Minibinder variants against a DUF6916 domain-containing protein from Pseudomonadota

Target: MHPSLELFTPLLGTDFTVETQAGPVVLRLEGCTEAPRRGLPEQFRAPLSLIFSGPRQPILAQDNFAVEHPVLAHQVWCIAPVMPPLPGTQGSVATPPDRQRYQVLFA

Starting minibinder, 91 residues: SNKKYYLIILINDEVIIIEIDDDGDVETEDDVEADAEFLSDDTISLDLTIDGIEYDLIVTKQSNGFFLVTELDASDGNDYQPTVQMHVLDN

The two are predicted to dock like this:
């Protein structure tokens, strides 16, 4: 699987199941954003950021997790909890204030 | 060696790309100032200035291969939760 805006944009608002030692945790895809390459050599991709929301508990600490989605084959992603962006941050993806925010970076 | 390191940093929903060479010389975007120092093979000290905010970061490679920001001091006093990835280009 090659992560891309084209792949993830149709999946906005859908559920991704993250397998954890304490059982599955469901995250919802809230946004996907591709950053400019800004001089990265051609063998490296333009960075792609996915923003997810999940339940307040349990909080997933940054780690590699197995991820399942009906449209995707089995995946293993580094998922990290992140704070909401500061007010006034341009182009930010909103997440519900009652959910935990997570980020996956493909770089 | 003739290595280049590319740090891809996500902070406050913004992606910043930094190129570092073996001598510690840094190349960044026009609107970003950065200095870097390898404290060890696994630890980088990084100073960033973006839009007038200065960030002092310690980036540490974990046993599972991830890079984490293990220390952060931001001049605006906010507790950012940045994430970092690194590519190595070895010529």
């Amino acid at each position: 699987m090659h992560p891309s805006l084209e792949l993830f944009t149709p999946l906005l608002g859908t559920d991704f199941t993250v397998e954890t030692q304490a059982g599955p945790v469901v995250l919802r895809l809230e946004g996907c954003t591709e950053a400019p390459r800004r001089g990265l050599p051609e063998q490296f991709r333009a960075p792609l950021s996915l923003i997810f929301s999940g339940p307040r508990q349990p909080i997933l600490a940054q780690d590699n997790f197995a991820v399942e989605h009906p449209v995707l084959a089995h995946q293993v992603w580094c998922i990290a909890p992140v704070m909401p962006p500061l007010p006034g941050t341009q182009g930010s993806v909103a997440t519900p204030p009652d959910r935990q925010r997570y980020q996956v970076l493909f770089a | 060696s003739n290595k280049k390191y590319y740090l891809i940093i996500l902070i406050n929903d913004e992606v910043i790309i930094i190129e570092i060479d073996d001598d510690g010389d840094v190349e960044t975007e026009d609107d970003v100032e950065a200095d870097a120092e390898f404290l060890s093979d696994d630890t980088i000290s990084l100073d960033l200035t973006i839009d007038g905010i200065e960030y002092d970061l310690i980036v540490t490679k974990q046993s599972n291969g991830f890079f984490l920001v293990t220390e952060l001091d931001a001049s605006d006093g906010n507790d950012y939760q940045p994430t970092v990835q690194m590519h190595v280009l070895d010529n």

The site combined target loops around R38 to P47 and V82 to V93 with strand residues including D63, N64, C78, Q103 and L105. The binder met it mainly through strands 1, 2, 7 and 8 and nearby loops. All structures and outcomes here were computed, and none was measured. Residues belong to the binder unless labelled as the target's.

1. I17Y replaced a strand 2 isoleucine that rested against target L40. Under this mutation, predicted affinity fell sharply from that of the starting design, the current lead. No reliable pose emerged. A rigid, polar-tipped ring may suit this leucine contact poorly.

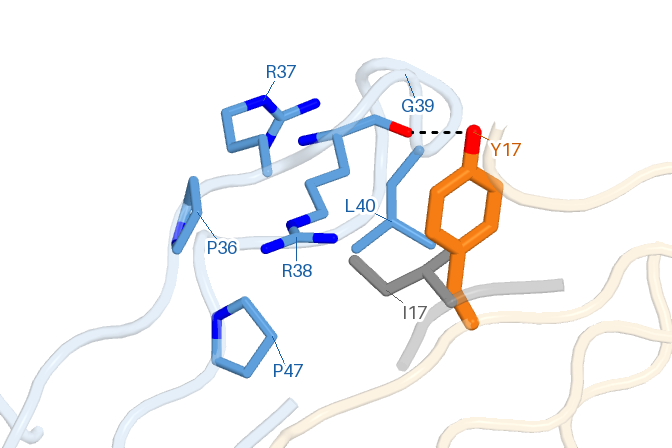
I17Y near target R38, L40 and P47, with the old side chain gray, the new one orange and target residues blue. Throughout, dashed lines are the polar contacts of just the one model drawn; the discussion ignores those that don't recur across predictions.

2. Y80K changed a loop tyrosine lying against target M83 and L86. The predicted affinity trailed that of the current lead. The binder could not be placed with confidence, perhaps because a charged lysine covers these hydrophobic residues less well than a ring.

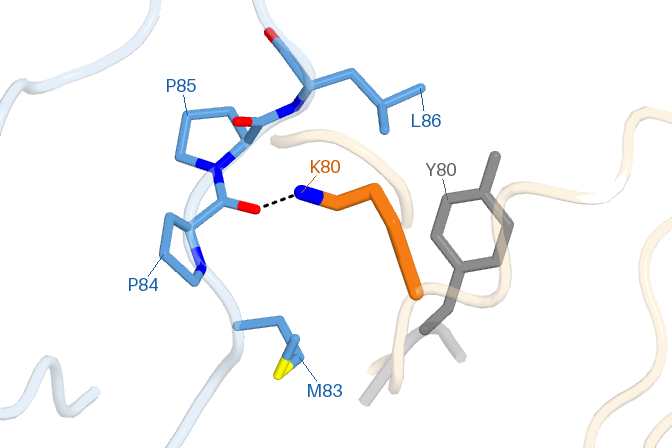
Y80K beside target M83, P85 and L86.

3. Y6H altered the strand 1 tyrosine that met target L40, P41 and F44. In silico, affinity declined steeply relative to the current lead. The pose was uncertain, and histidine may be too polar for this nonpolar patch.

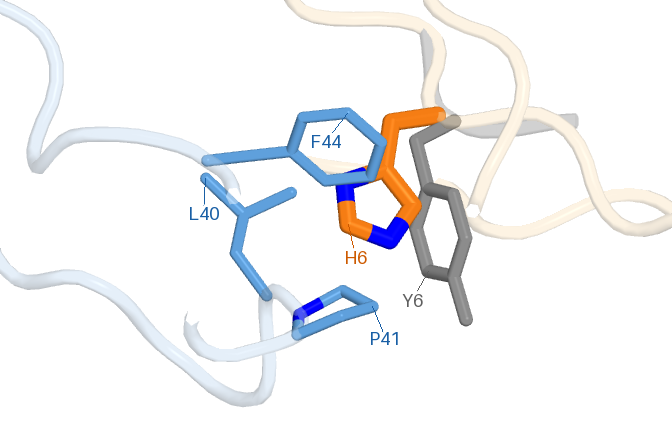
Y6H laid onto the earlier design's pose, with target L40, P41 and F44.

4. N12S/I17V/H87I changed three interface residues. N12 had hydrogen-bonded to target T89 and the backbone of target L86, I17 had touched target L40, and H87 had met target F44 and A107, bonding to the latter's backbone. Introducing these mutations gave much looser predicted binding. No dependable pose remained. Shorter side chains might have lost their reach, but no single mutation could be blamed.

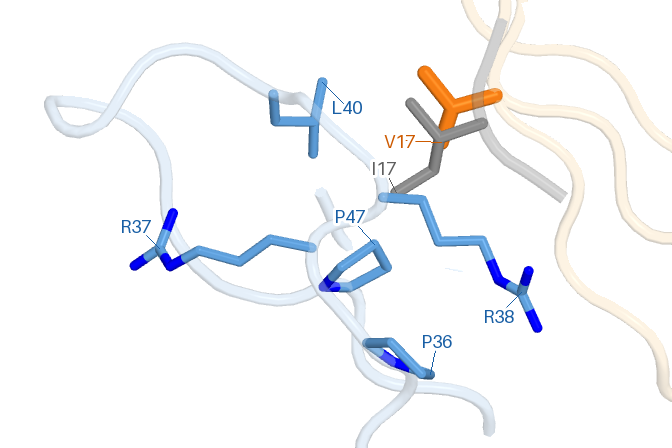
I17V near target R38, L40 and P47.

5. Y6L put leucine in place of the ring contacting target L40, P41 and F44. It seemed from the model to leave affinity far lower. The binding mode was unresolved, suggesting that hydrophobicity alone was insufficient here.

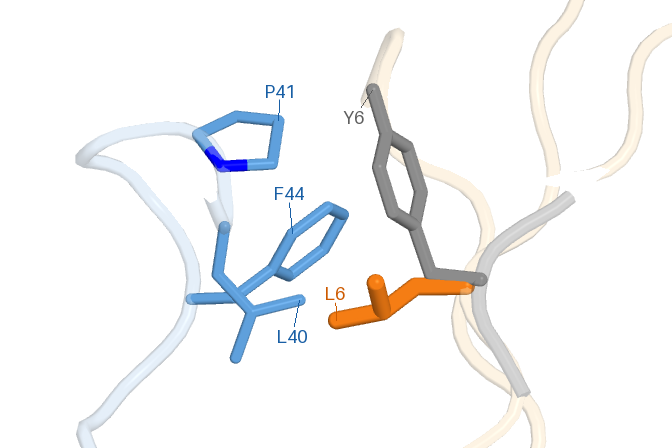
Y6L laid onto the earlier design's pose, with target L40, P41 and F44.

6. I17W/L68S/Q85K replaced residues touching target L40, Q62 and L105, respectively, with Q85 also bonding to that leucine's backbone. Predicted binding was impaired. W17 reached target G39 and L40, S68 only grazed target Q62, and K85 moved to target A107 without the hydrogen bond. Y6 lost target L40 and E29 lost its packing with target R38. Any of these losses could have contributed. Since tryptophan still allowed a pose, bulk alone probably did not explain I17Y.

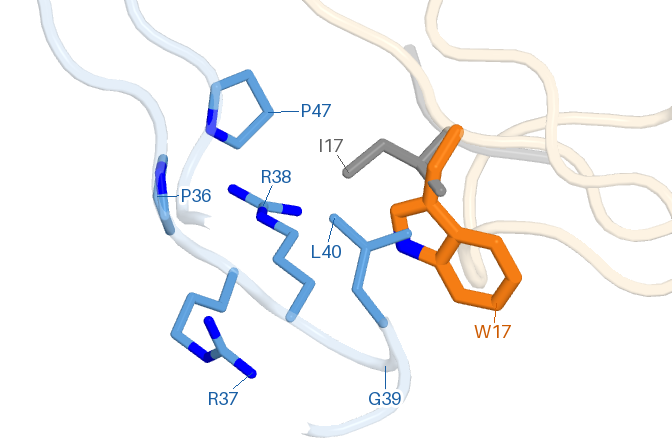
I17W near target R38, G39 and L40.

7. F66N exchanged a strand 7 phenylalanine that lay across target D63, N64 and C78. Under this mutation, computed affinity rose greatly, and the variant became the current lead. N66 kept the contact with target C78 and hydrogen-bonded to target N64. A small amide probably suited this largely polar surface better than a ring that could cover polar groups without satisfying them.

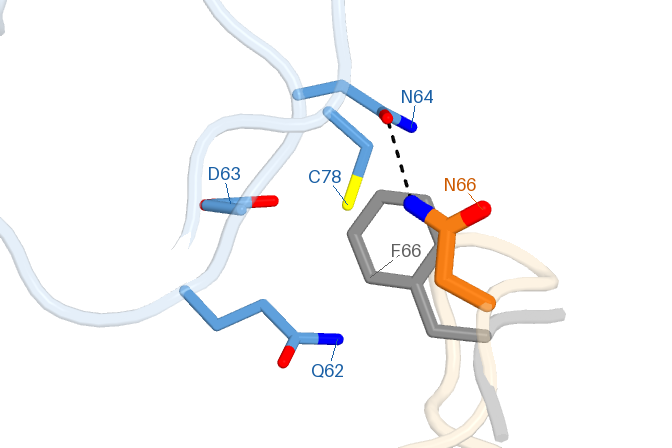
F66N with target Q62, D63, N64 and C78.

8. D76T changed a loop aspartate that only brushed target L86. The predicted affinity fell far short of the current lead's. T76 made no consistent target contact, N78 lost target L86, and Q81 lost its packing with target V82 and M83. The aspartate may have shaped the loop that presents those residues, a role a beta-branched threonine could fill poorly.

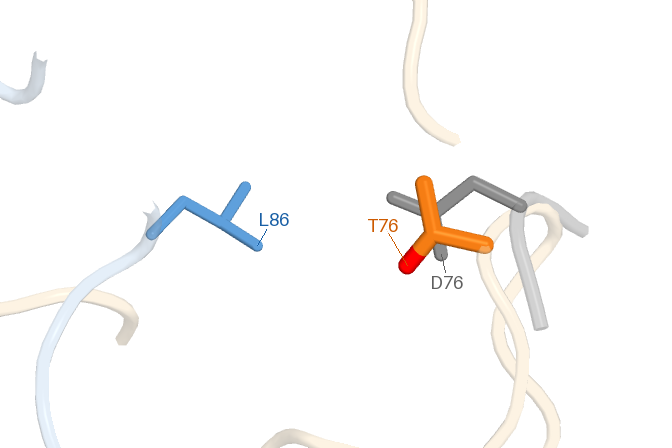
D76T near target L86.

9. D13N/L68R/D76E altered D13, which touched target P85 and S92 and formed a salt bridge with target R101, along with L68 against target Q62 and D76 at the edge of target L86. In silico, affinity dropped far below the current lead's. No trustworthy pose resulted. Removing the charge opposite target R101 was a plausible cause, though the mutations were not separated.

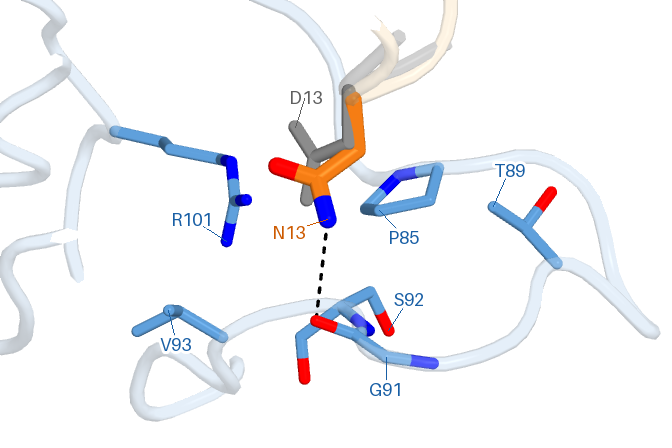
D13N near target P85, S92 and R101.

10. Y6V placed valine at the position contacting target L40, P41 and F44. On introducing it, predicted binding stayed about level, and the current lead stood. V6 retained target P41 and F44. I8 lost target P47 and A107, and H87 lost its backbone bond, while binder Q62 gained hydrogen bonding to target Q62, possibly in compensation. Valine's preference for strands may explain why it fared better than leucine or histidine, but only valine was tested with F66N present.

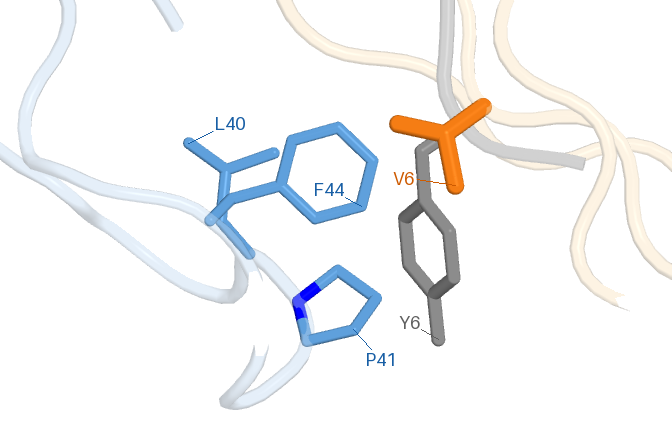
Y6V with target L40, P41 and F44.

11. D79N neutralized a loop aspartate on the fringe of target M83. It appeared to leave modelled affinity about where it was, and was not adopted. N79 was equally peripheral, so the charge probably mattered little.

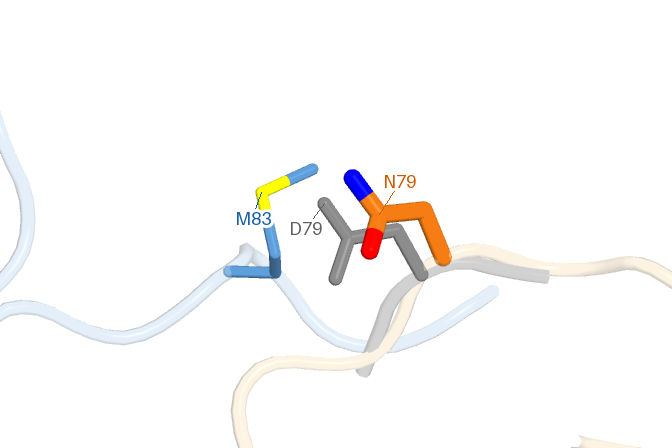
D79N near target M83.

12. L10Q replaced a strand 1 leucine resting on target Q103. Predicted binding improved, making this variant the current lead. Q10 still touched target Q103, while I8 and Q85 lost their packing with target L105. An amide may be a better neighbour for glutamine, although the contacts themselves did not explain the gain.

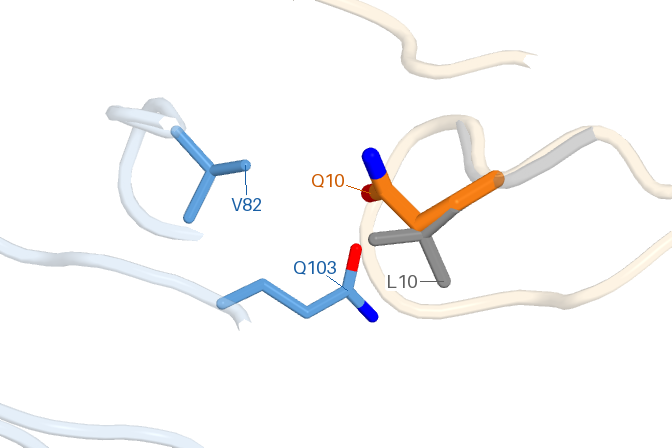
L10Q with target V82 and Q103.

13. E27K/D31G/H87L combined changes at two positions lacking steady target contacts with one at H87, which met target F44 and A107 and bonded to the latter's backbone. Under these mutations, predicted affinity went up, and all three entered the current lead. L87 kept both neighbours without the hydrogen bond, and I8 gained target L40. K27 and G31 still made no lasting contact. Leucine plausibly suited the nonpolar patch, but effects on charge or loop shape could not be excluded.

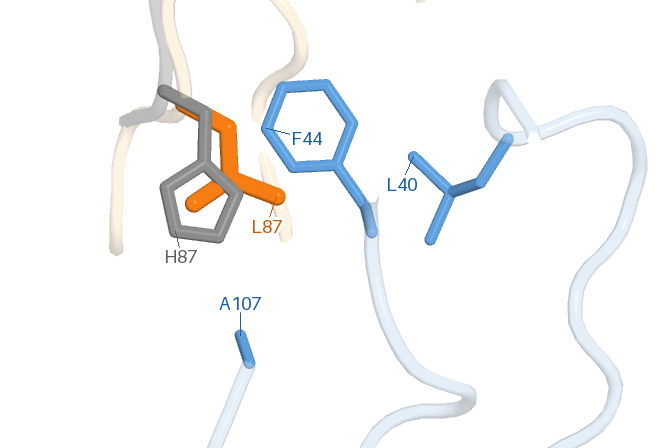
H87L with target L40, F44 and A107.

14. L89M changed a strand 8 leucine touching target P41, Q43 and F44. The computed affinity roughly equalled that of the current lead, which was kept. M89 touched the same residues, suggesting that either hydrophobic side chain could serve.

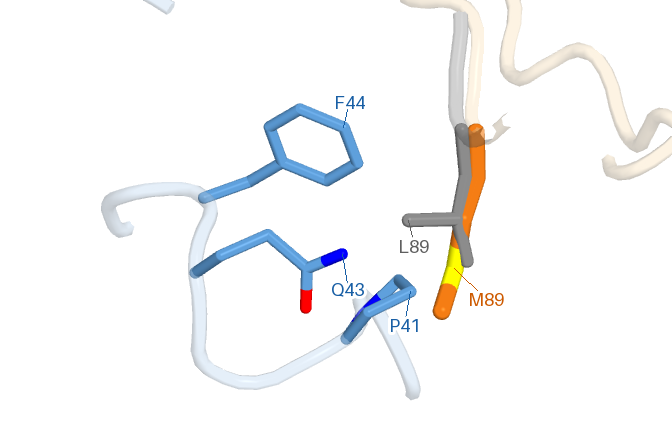
L89M with target P41, Q43 and F44.

15. D76T was applied to the updated lead, where the aspartate still only skimmed target L86. In silico, affinity declined markedly. T76 had no stable partner on the target, and N12 lost target P85 and L86, including the backbone bond. New hydrogen bonds from Q10 to target S49 and Q103 evidently did not compensate. Both D76T variants thus loosened contacts along the same target loop, supporting an indirect, structural role for the aspartate.

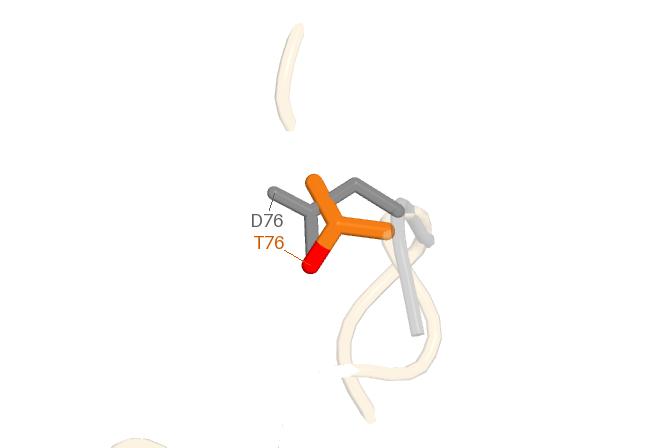
D76T, with the old binder laid onto the new pose and no target residue close enough to draw.

16. Q85H replaced the strand 8 glutamine that hydrogen-bonded to the backbone of target L105. With histidine introduced, predicted binding held about steady, and the lead was unchanged. H85 leaned against target L105 without the bond, while I8 lost target L40 and A107 and V15 lost target P47. The ring's contact may have offset these losses.

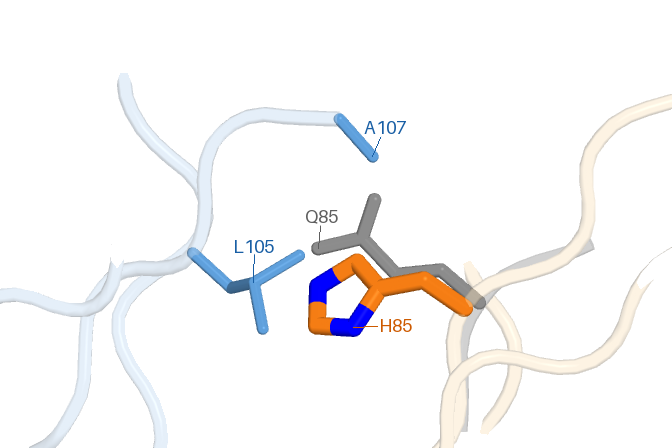
Q85H with target L105 and A107.

17. D79N was applied to the updated lead, where D79 remained marginal to target M83. It seemed to leave predicted affinity essentially unchanged, and was not carried forward. N79 also made only glancing contact, again suggesting a dispensable charge.

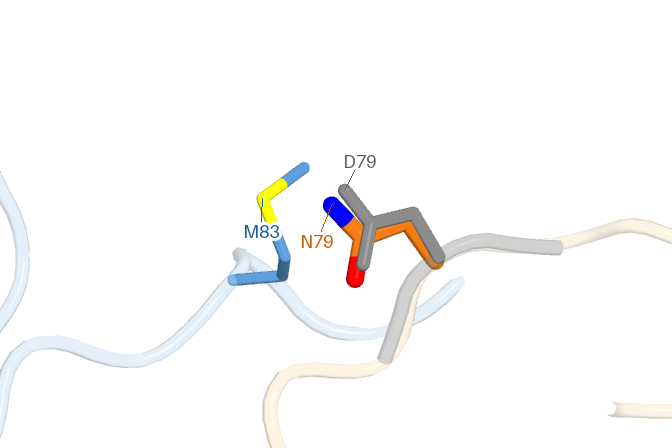
D79N beside target M83.

The best design overall carried L10Q/E27K/D31G/F66N/H87L. Its modelled interface was confident, and its predicted binding far exceeded that of the starting design.

Final sequence: SNKKYYLIIQINDEVIIIEIDDDGDVKTEDGVEADAEFLSDDTISLDLTIDGIEYDLIVTKQSNGNFLVTELDASDGNDYQPTVQMLVLDN

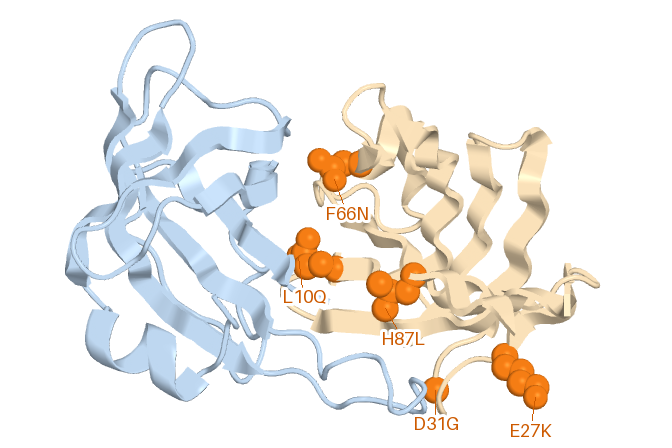
The final complex, with the target pale blue, the binder pale orange and side chains that differ from the start as orange spheres.

The predictions favored nonpolar coverage of target L40, P41, F44, P47 and A107, supplied by Y6, I8, V15, I17, L87 and L89. Valine at 6 and methionine at 89 were tolerated, while the benefit of L87 was seen only in combination. Opposite polar target residues they favored amides over hydrophobes, above all N66 against target N64, and also Q10 against target Q103.

Along the target loop around M83 and L86, the predictions favored keeping aromatic Y80 and, despite its minimal contact, D76. The modelled interface also retained hydrogen bonds from N12, Q81, T83 and Q85 and salt bridges from D13 to target R101 and E29 to target R38, though none was shown individually to be essential. Positions 79 and 85 accepted asparagine and histidine, respectively. The substitutions to avoid, on these predictions, were histidine or leucine at 6, tyrosine at 17, lysine at 80 and threonine at 76.